The target is a PadR family transcriptional regulator.

Target sequence: MVPCPEAMRIGSMVKFYTLCLLKEGPKHGYDLLTQLKVKLDSGISTSQVYPFLASLEKHGYIAVKRTGQRGKKVYRLTAEGQLFVNGFLQRFGDLVHLALEPKLRSCTHCGCKLLEGGVQERMGGRKLTFCCHHCAGSFRKMHH

Starting antibody Fv, numbered sequentially along each chain: VH: EVQLVESGGGLVQPGGSLRLSCAASGFSILLDVMHWVRQAPGKGLEWVGWILALFGLTDYADSVKGRFTISADTSKNTAYLQMNSLRAEDTAVYYCARLGDSRAYWGQGTLVTVSS VL: DIQMTQSPSSLSASVGDRVTITCRASQDIDDYLAWYQQKPGKAPKLLIYSADDLQSGVPSRFSGSGSGTDFTLTISSLQPEDFATYYCQQQLTVKKTFGQGTKVEIK

Computed backbone of the complex, before any changes:
Amino acid sequence: MVPCPEAMRIGSMVKFYTLCLLKEGPKHGYDLLTQLKVKLDSGISTSQVYPFLASLEKHGYIAVKRTGQRGKKVYRLTAEGQLFVNGFLQRFGDLVHLALEPKLRSCTHCGCKLLEGGVQERMGGRKLTFCCHHCAGSFRKMHH
Amino acid sequence: EVQLVESGGGLVQPGGSLRLSCAASGFSILLDVMHWVRQAPGKGLEWVGWILALFGLTDYADSVKGRFTISADTSKNTAYLQMNSLRAEDTAVYYCARLGDSRAYWGQGTLVTVSS
Amino acid sequence: DIQMTQSPSSLSASVGDRVTITCRASQDIDDYLAWYQQKPGKAPKLLIYSADDLQSGVPSRFSGSGSGTDFTLTISSLQPEDFATYYCQQQLTVKKTFGQGTKVEIK
């Protein structure tokens, strides 16, 4: 199933990484921001993170838990949030696989698939891909 | 304003079928896990099942598995509970709800009576 | 499935009394527990989530405590509007389970 439009519009790596960090366990908002800055971009700000956390809370995917005597806010996935993140990560893996399929090349002679390597020869002003020199030679002899 | 409104309850014979509706407003059911919970007269709350429409996922209590089906029509922002092979013990008020967080919300419920 | 057992099944109390209701889970649910109040003919109302976090708009006389398997709801000074049935619910899994309920009646 294709992810919903809002999940697809989590198009920033900030939102994706925030979900991954929450999957690790409970986090303070500042801890999330600090880790995002280290892993992605030191220019990441609260205005990119906290509205997303508020949205997740609105949908019941995270809860705010106060811990310790100081009442610091900790964000954690609810059971529903865990279901959502796991479903999203599974489908993200499927989307990455689909995006890689167009990058596979096919041998012009035998049709085998290859991710990298092979032989490229120019014939009739076109650049043709072959899995090996034998296939390139055979194709040349047949279409001479 | 968040609202959940159940409808479709009524009197039905044992072995019969009935479909309940849960119309949502103020949020999209596509993005939230929606629950059905029932309460037999004078008894406690019993969880029935959930749907996450975004991924087409459902789960059910053992007492209704195989007989009940939860679905959603996101264009109408409405969840459904299809109840088949109804039994007397299915007599209850049926609620739809968001559960499991600080923003829990319940509809008013709809009564299903299964009786000869 | 996680079974939730409430105690007592019912109790009688006077306005101003301190009321304590307990809930035991069949397995460790950490602090993933909610308390609901239900009045006749009405849907349940969330009071407490995550074992001890008070829902917005709920009076401070309600409090929750516990973790693991044993949990307590306390009403410090019972008011006329608090006569209702109370349910605990585990929040650990998406498949929810409820306690059987505790009816609080006027003495």
């Amino acid at each position: 199933m294709v992810p919903c439009p809002e999940a697809m519009r989590i198009g920033s790596m900030v939102k994706f990484y925030t979900l991954c960090l929450l999957k690790e366990g409970p986090k303070h908002g500042y801890d999330l921001l600090t880790q995002l800055k280290v892993k992605l971009d030191s220019g990441i700000s609260t205005s990119q993170v906290y509205p997303f956390l508020a949205s997740l809370e609105k949908h019941g995917y995270i809860a705010v838990k106060r811990t310790g005597q100081r009442g610091k806010k900790v964000y954690r996935l609810t059971a529903e949030g865990q279901l959502f993140v796991n479903g999203f990560l599974q489908r993200f893996g499927d989307l990455v696989h689909l995006a890689l399929e167009p990058k596979l090349r096919s041998c012009t002679h035998c049709g085998c698939k290859l991710l990298e390597g092979g032989v490229q020869e120019r014939m009739g002003g076109r650049k043709l891909t072959f899995c090996c020199h034998h296939c390139a030679g055979s194709f040349r002899k047949m279409h001479h | 304003e968040v609202q959940l409104v159940e409808s479709g309850g009524g009197l039905v014979q044992p072995g019969g079928s009935l479909r309940l509706s849960c119309a949502a407003s103020g949020f999209s059911i596509l993005l939230d896990v929606m629950h059905w919970v029932r309460q037999a007269p004078g008894k406690g709350l019993e969880w029935v099942g959930w749907i996450l429409a975004l991924f087409g996922l459902t789960d059910y209590a053992d007492s209704v598995k195989g007989r009940f089906t939860i679905s959603a029509d996101t264009s109408k922002n409405t969840a459904y509970l299809q109840m088949n092979s109804l039994r007397a013990e299915d007599t209850a008020v049926y609620y739809c709800a968001r559960l499991g967080d600080s923003r829990a919300y319940w509809g008013q419920g709809t009564l299903v009576t299964v009786s000869s | 499935d996680i079974q939730m057992t409430q105690s007592p099944s019912s109790l009688s109390a006077s306005v101003g009394d301190r009321v304590t209701i307990t809930c035991r889970a069949s397995q460790d649910i950490d602090d993933y527990l909610a308390w609901y109040q239900q009045k006749p003919g009405k849907a349940p109302k969330l009071l407490i989530y995550s074992a001890d976090d008070l829902q917005s708009g709920v009076p401070s006389r309600f409090s929750g405590s516990g973790s693991g398997t044993d949990f307590t709801l306390t009403i410090s000074s019972l008011q006329p509007e608090d006569f209702a049935t109370y349910y605990c619910q585990q929040q650990l899994t998406v498949k929810k389970t409820f306690g059987q309920g505790t009816k609080v009646e006027i003495k």

All structures and binding effects described here are computed predictions, and none has been measured.

The first variant makes two swaps to the starting design, our initial baseline: VH L52->F and VL V94->L. VH L52 rests on target L83, and VL V94 on target A79, E80 and L83. What is the expected affinity change?

Prediction: An increase, and both swaps enter the baseline. VH F52 reaches target Y61 and F84 as well as L83, while VL L94 keeps the same partners. The larger side chains probably cover this hydrophobic patch better, though their contributions cannot be separated.

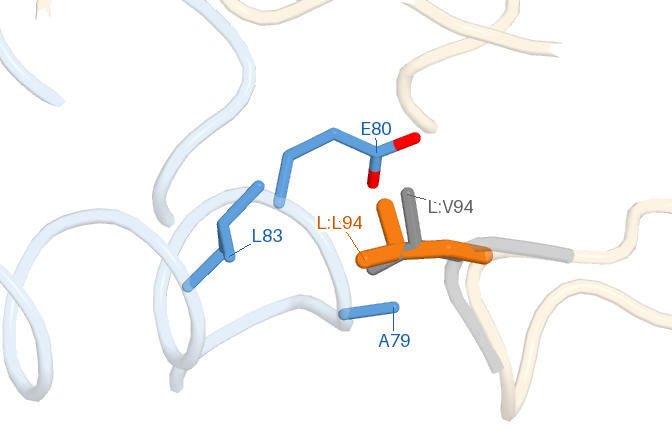
VL V94->L beside target A79, E80 and L83, with the old side chain gray, the new one orange and target residues blue. Each close-up shows one of several predicted models, with close polar atoms joined by dashes; the description keeps to bonds found in a majority of the models.

VH F55 lies against target F84, G87, F88 and R91, and VH R103 against target K58. Do VH F55->S and VH R103->K make the binder stickier?

Prediction: No, much less sticky. VH S55 finds no lasting partner, neighboring VH L54 loses target F84, and VH K103 shifts to target E57. Serine is probably too small to replace a ring on this helix.

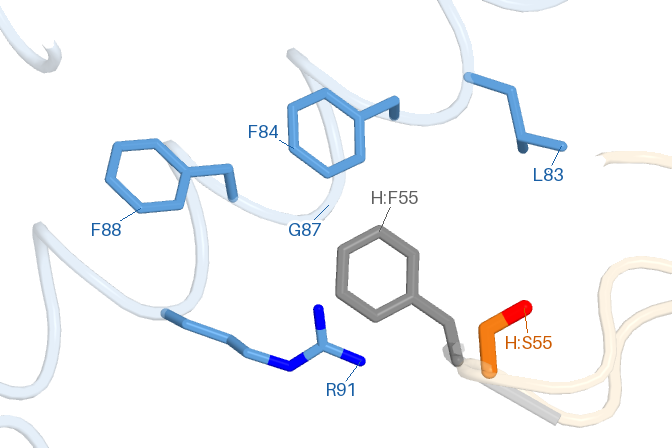
VH F55->S near target F84, G87, F88 and R91.

Suppose we introduce VH F55->Y, at that same helix contact, with VL L92->D, where leucine only grazes target A79. What happens to binding?

Prediction: Binding increases, and both swaps are kept. VH Y55 still covers target F84, G87 and R91 and adds hydrogen bonds to the backbone of F84 and F88. VL D92 remains peripheral, so a ring with a hydrogen-bonding tip is the likelier explanation.

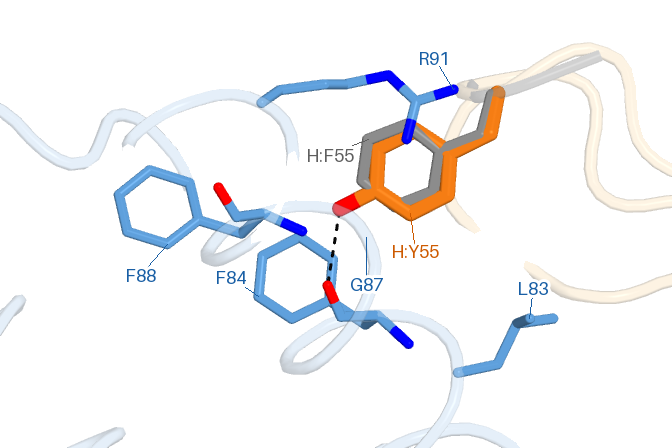
VH F55->Y against target F84, G87, F88 and R91.

VH H35 hydrogen-bonds to target E80, and VH Y55 holds the helix around target G87. How should affinity change with VH H35->Y and VH Y55->R?

Prediction: A large decrease. VH Y35 still bonds to target E80, but VH R55 touches only G87. Losing the ring and its backbone bonds probably hurts, and arginine brings a like charge near target R91.

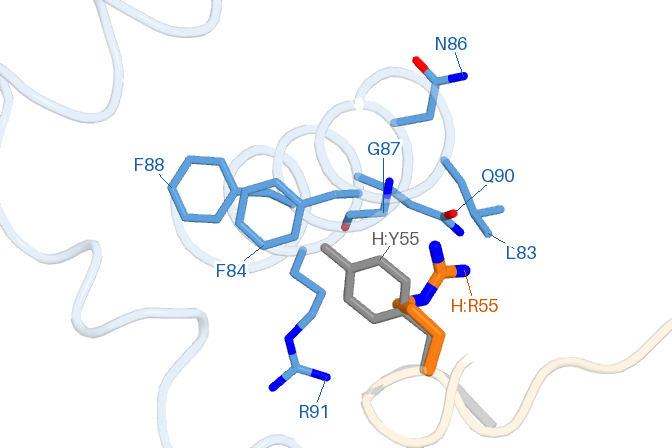
VH Y55->R near target F84, G87, F88 and R91.

VL Y32 leans on target R76 and bonds to the L77 backbone. VL S50 bonds to target R76 and, through its backbone, K65. Is a variant with VL Y32->N and VL S50->G stickier?

Prediction: No, about equally sticky, so the baseline stands. VL N32 hydrogen-bonds to target R76, and VL G50 keeps the backbone bond, which needs no side chain. The new polar contact may help offset what is lost.

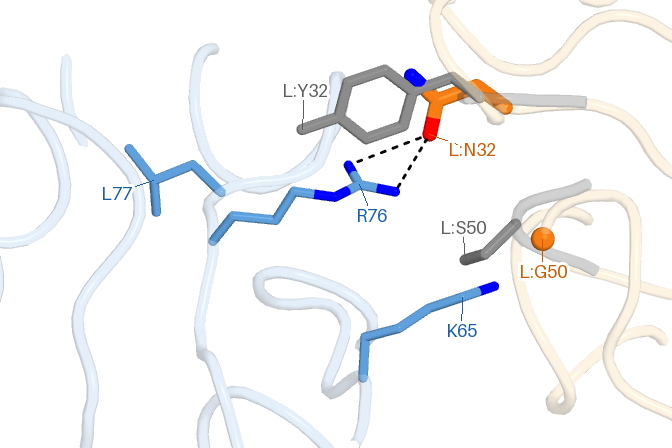
VL Y32->N and VL S50->G beside target K65, R76 and L77.

VL K96 forms a salt bridge with target E80. What happens to binding if we introduce VL K96->A, along with VL Y32->L beside target R76 and L77?

Prediction: Binding decreases. VL A96 makes no stable contact, and VL L32 only brushes target R76. Hydrogen bonds from VH D32 to target H59 and VH H35 to target E80 also vanish. Either swap could be responsible, since both remove polar groups facing charged residues.

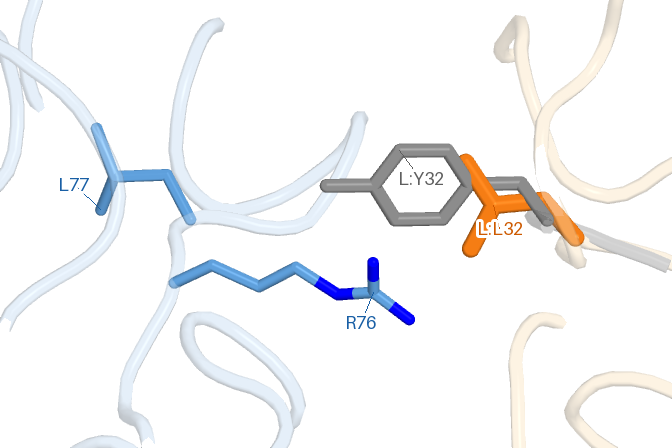
VL Y32->L beside target R76 and L77.

VH R98 makes only glancing contact with target K58. What affinity change is expected from VH R98->K together with VL K96->Q, at the salt bridge to target E80?

Prediction: A decrease. VH K98 bonds to the target K58 backbone, but VL Q96 offers E80 only a neutral hydrogen bond, and VL D53 loses its salt bridge to target K65. The missing charge pairs plausibly outweigh the gain.

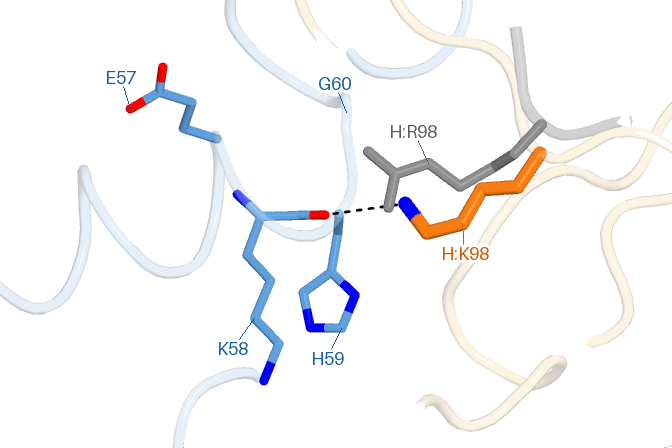
VH R98->K near target E57, K58, H59 and G60.

VL D92 skims target A79, while VL L94 nestles against target A79, E80 and L83. Do VL D92->S and VL L94->F make the binder stickier?

Prediction: No, less sticky. VL S92 is just as peripheral, but VL F94 loses contact with target E80, as does VH H35. A rigid ring may fit this spot less well than leucine.

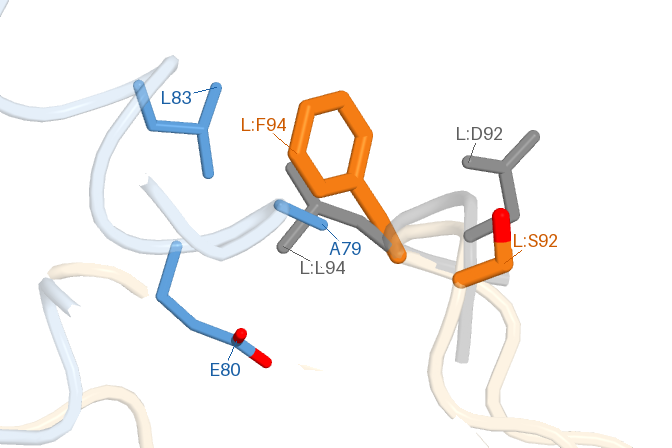
VL L94->F and VL D92->S beside target A79, E80 and L83.

Now take VH R103->H, where arginine rests on target K58, and VL Y32->E, where tyrosine meets target R76 and L77. What happens to binding?

Prediction: Binding stays put, as does the baseline. VH H103 hardly reaches target E57 and K58, while VL E32 forms a salt bridge with target R76. That charge pair may compensate for the lost ring.

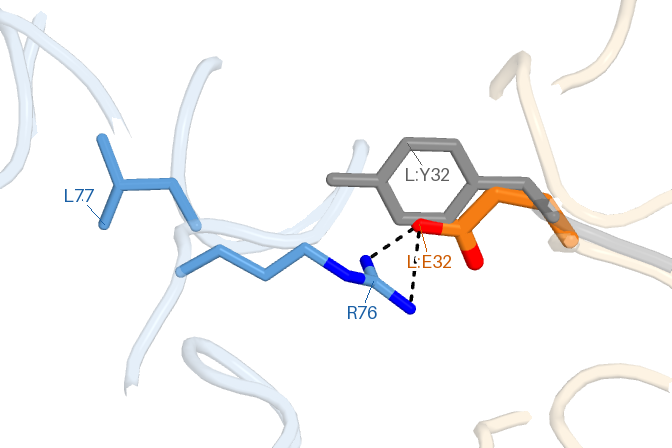
VL Y32->E beside target R76 and L77.

VH Y55 lies along target F84, G87 and R91, and VL K96 pairs with target E80. What is the expected affinity change for VH Y55->E with VL K96->R?

Prediction: A large decrease. VL R96 preserves its salt bridge. VH E55 touches target G87 and gains a salt bridge to R91, but gives up the F84 packing and both backbone bonds. A charge pair seems a poor substitute for the ring here.

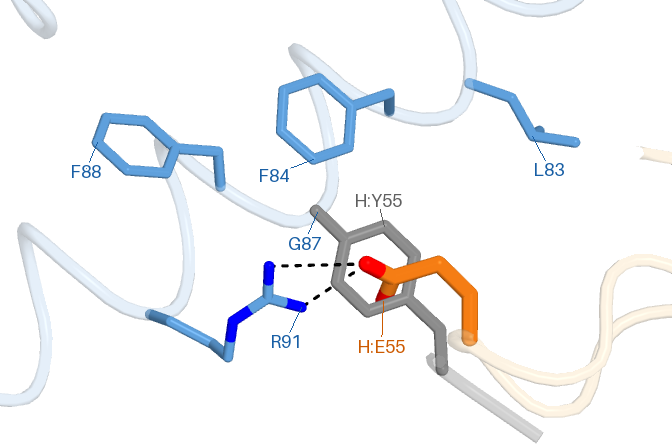
VH Y55->E near target F84, G87, F88 and R91.

VL D53 forms a salt bridge with target K65. Does VL D53->E, combined with VH Y55->H on the helix around target G87, give a stickier binder?

Prediction: No, less sticky. VH H55 touches target G87 and bonds to R91 and the F84 backbone, but loses the F88 bond. VL E53 trades its salt bridge for packing on target K65 and a bond to the R66 backbone. Both the smaller ring and the lost charge pair may contribute.

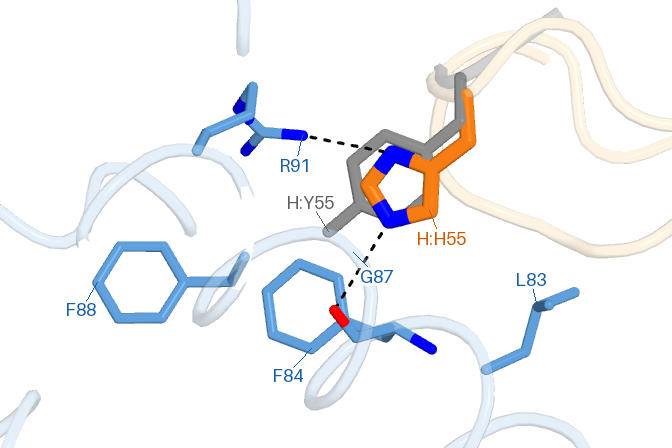
VH Y55->H near target F84, G87, F88 and R91.

VH H35 bonds to target E80, and VL D31 pairs with both target K65 and R76. What happens to binding with VH H35->K and VL D31->Q?

Prediction: Binding holds about level, and neither swap is kept. VL Q31 loses both salt bridges, but VH K35 forms one with target E80 and VL D30 picks up target R76. Gains and losses may cancel.

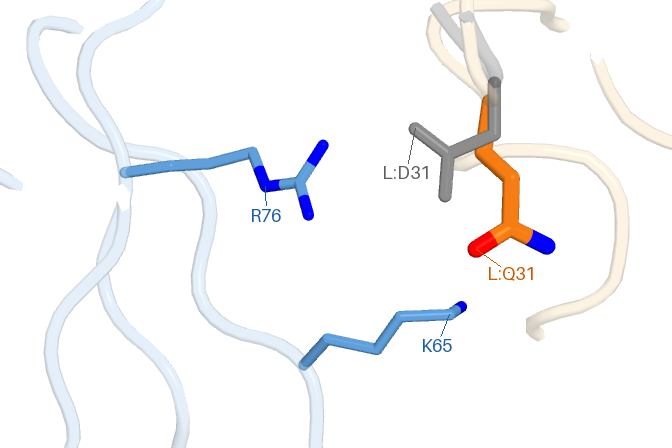
VL D31->Q beside target K65 and R76.

VH D32 hydrogen-bonds to target H59, and VL Y32 contacts target R76 and L77. What should VH D32->F and VL Y32->W do to affinity?

Prediction: An increase, and both swaps join the baseline. VH F32 packs against target H59, while VL W32 spreads across target A63, R76, L77 and T78. VL D30 also gains a salt bridge to target R76. Broader aromatic contact probably outweighs the lost hydrogen bonds, including that from VH H35 to target E80.

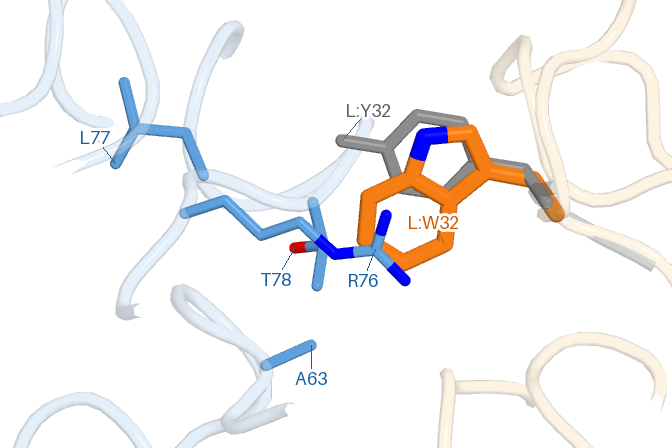
VL Y32->W against target A63, R76, L77 and T78.

VH L31 touches target H59 and makes a backbone hydrogen bond with target Y61, while VL K96 pairs with target E80. Do VH L31->Y and VL K96->R add stickiness?

Prediction: No, about equally sticky, leaving the baseline unchanged. Both new residues repeat the old contacts. Arginine's apparent tolerance here suggests that VH Y55->E caused the earlier drop.

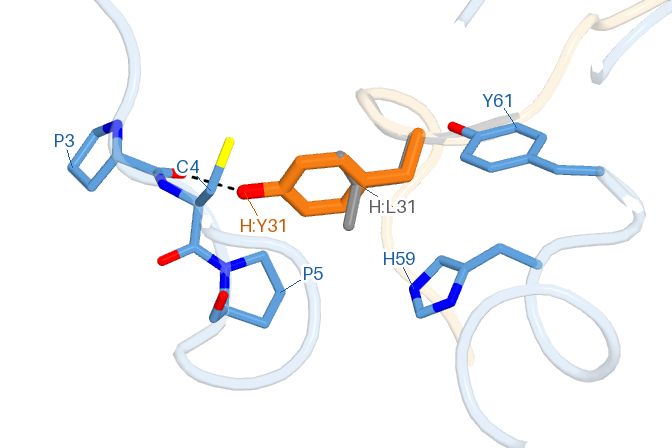
VH L31->Y near target H59 and Y61, with the old binder laid onto the new pose.

VH F52 sits among target Y61, L83 and F84, and VL L94 against target A79, E80 and L83. What happens to binding if we introduce VH F52->Y and VL L94->H?

Prediction: Binding decreases. VH Y52 keeps its packing and adds a hydrogen bond to target Y61. VL H94 bonds to the target A79 backbone but stops packing on E80. Burying polar groups in this greasy patch may cost more than the new bonds repay.

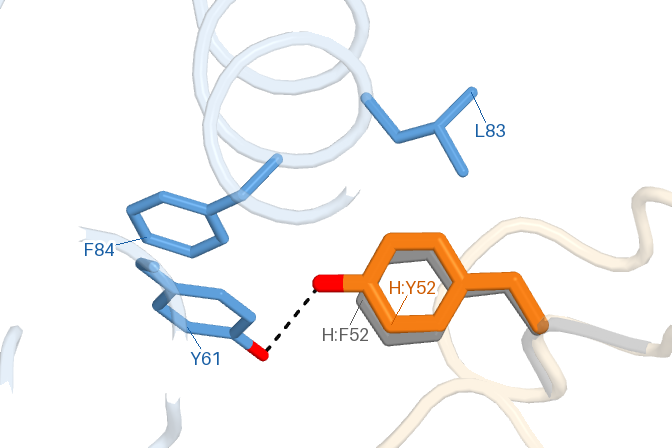
VH F52->Y among target Y61, L83 and F84.

The best design carries VH D32->F, L52->F and F55->Y with VL Y32->W, L92->D and V94->L. It is predicted to bind far better than the start, with a confidently modelled interface.

Final sequence: VH: EVQLVESGGGLVQPGGSLRLSCAASGFSILLFVMHWVRQAPGKGLEWVGWIFALYGLTDYADSVKGRFTISADTSKNTAYLQMNSLRAEDTAVYYCARLGDSRAYWGQGTLVTVSS VL: DIQMTQSPSSLSASVGDRVTITCRASQDIDDWLAWYQQKPGKAPKLLIYSADDLQSGVPSRFSGSGSGTDFTLTISSLQPEDFATYYCQQQDTLKKTFGQGTKVEIK

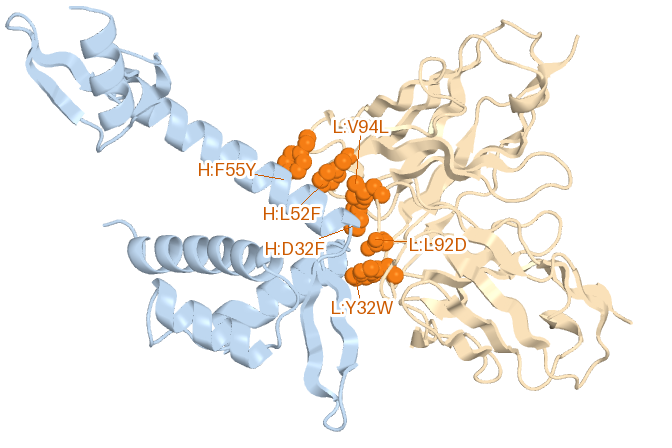
The final complex, with the target pale blue, the binder pale orange and side chains that differ from the start as orange spheres.

Against this target, the predictions favor hydrophobic coverage of Y61, L83 and F84, supplied by VH W50, F52 and L54 and VL L94. They favor tyrosine at VH 55, lying over target G87 and bonding to the helix backbone. Aromatics at VH 32 and VL 32 come out ahead as a pair, covering target H59 and the surface around R76, although VL 32 also appears to tolerate asparagine or glutamate. Charges should complement the target, with lysine or arginine at VL 96 facing E80, and aspartates at VL 30, 31, 52 and 53 facing K65 and R76.

Because the swaps came in pairs, individual effects remain inferences. Still, the predictions argue against small or charged residues at VH 55, neutral ones at VL 96 and rings at VL 94, and against giving up close packing merely to gain a hydrogen bond or salt bridge.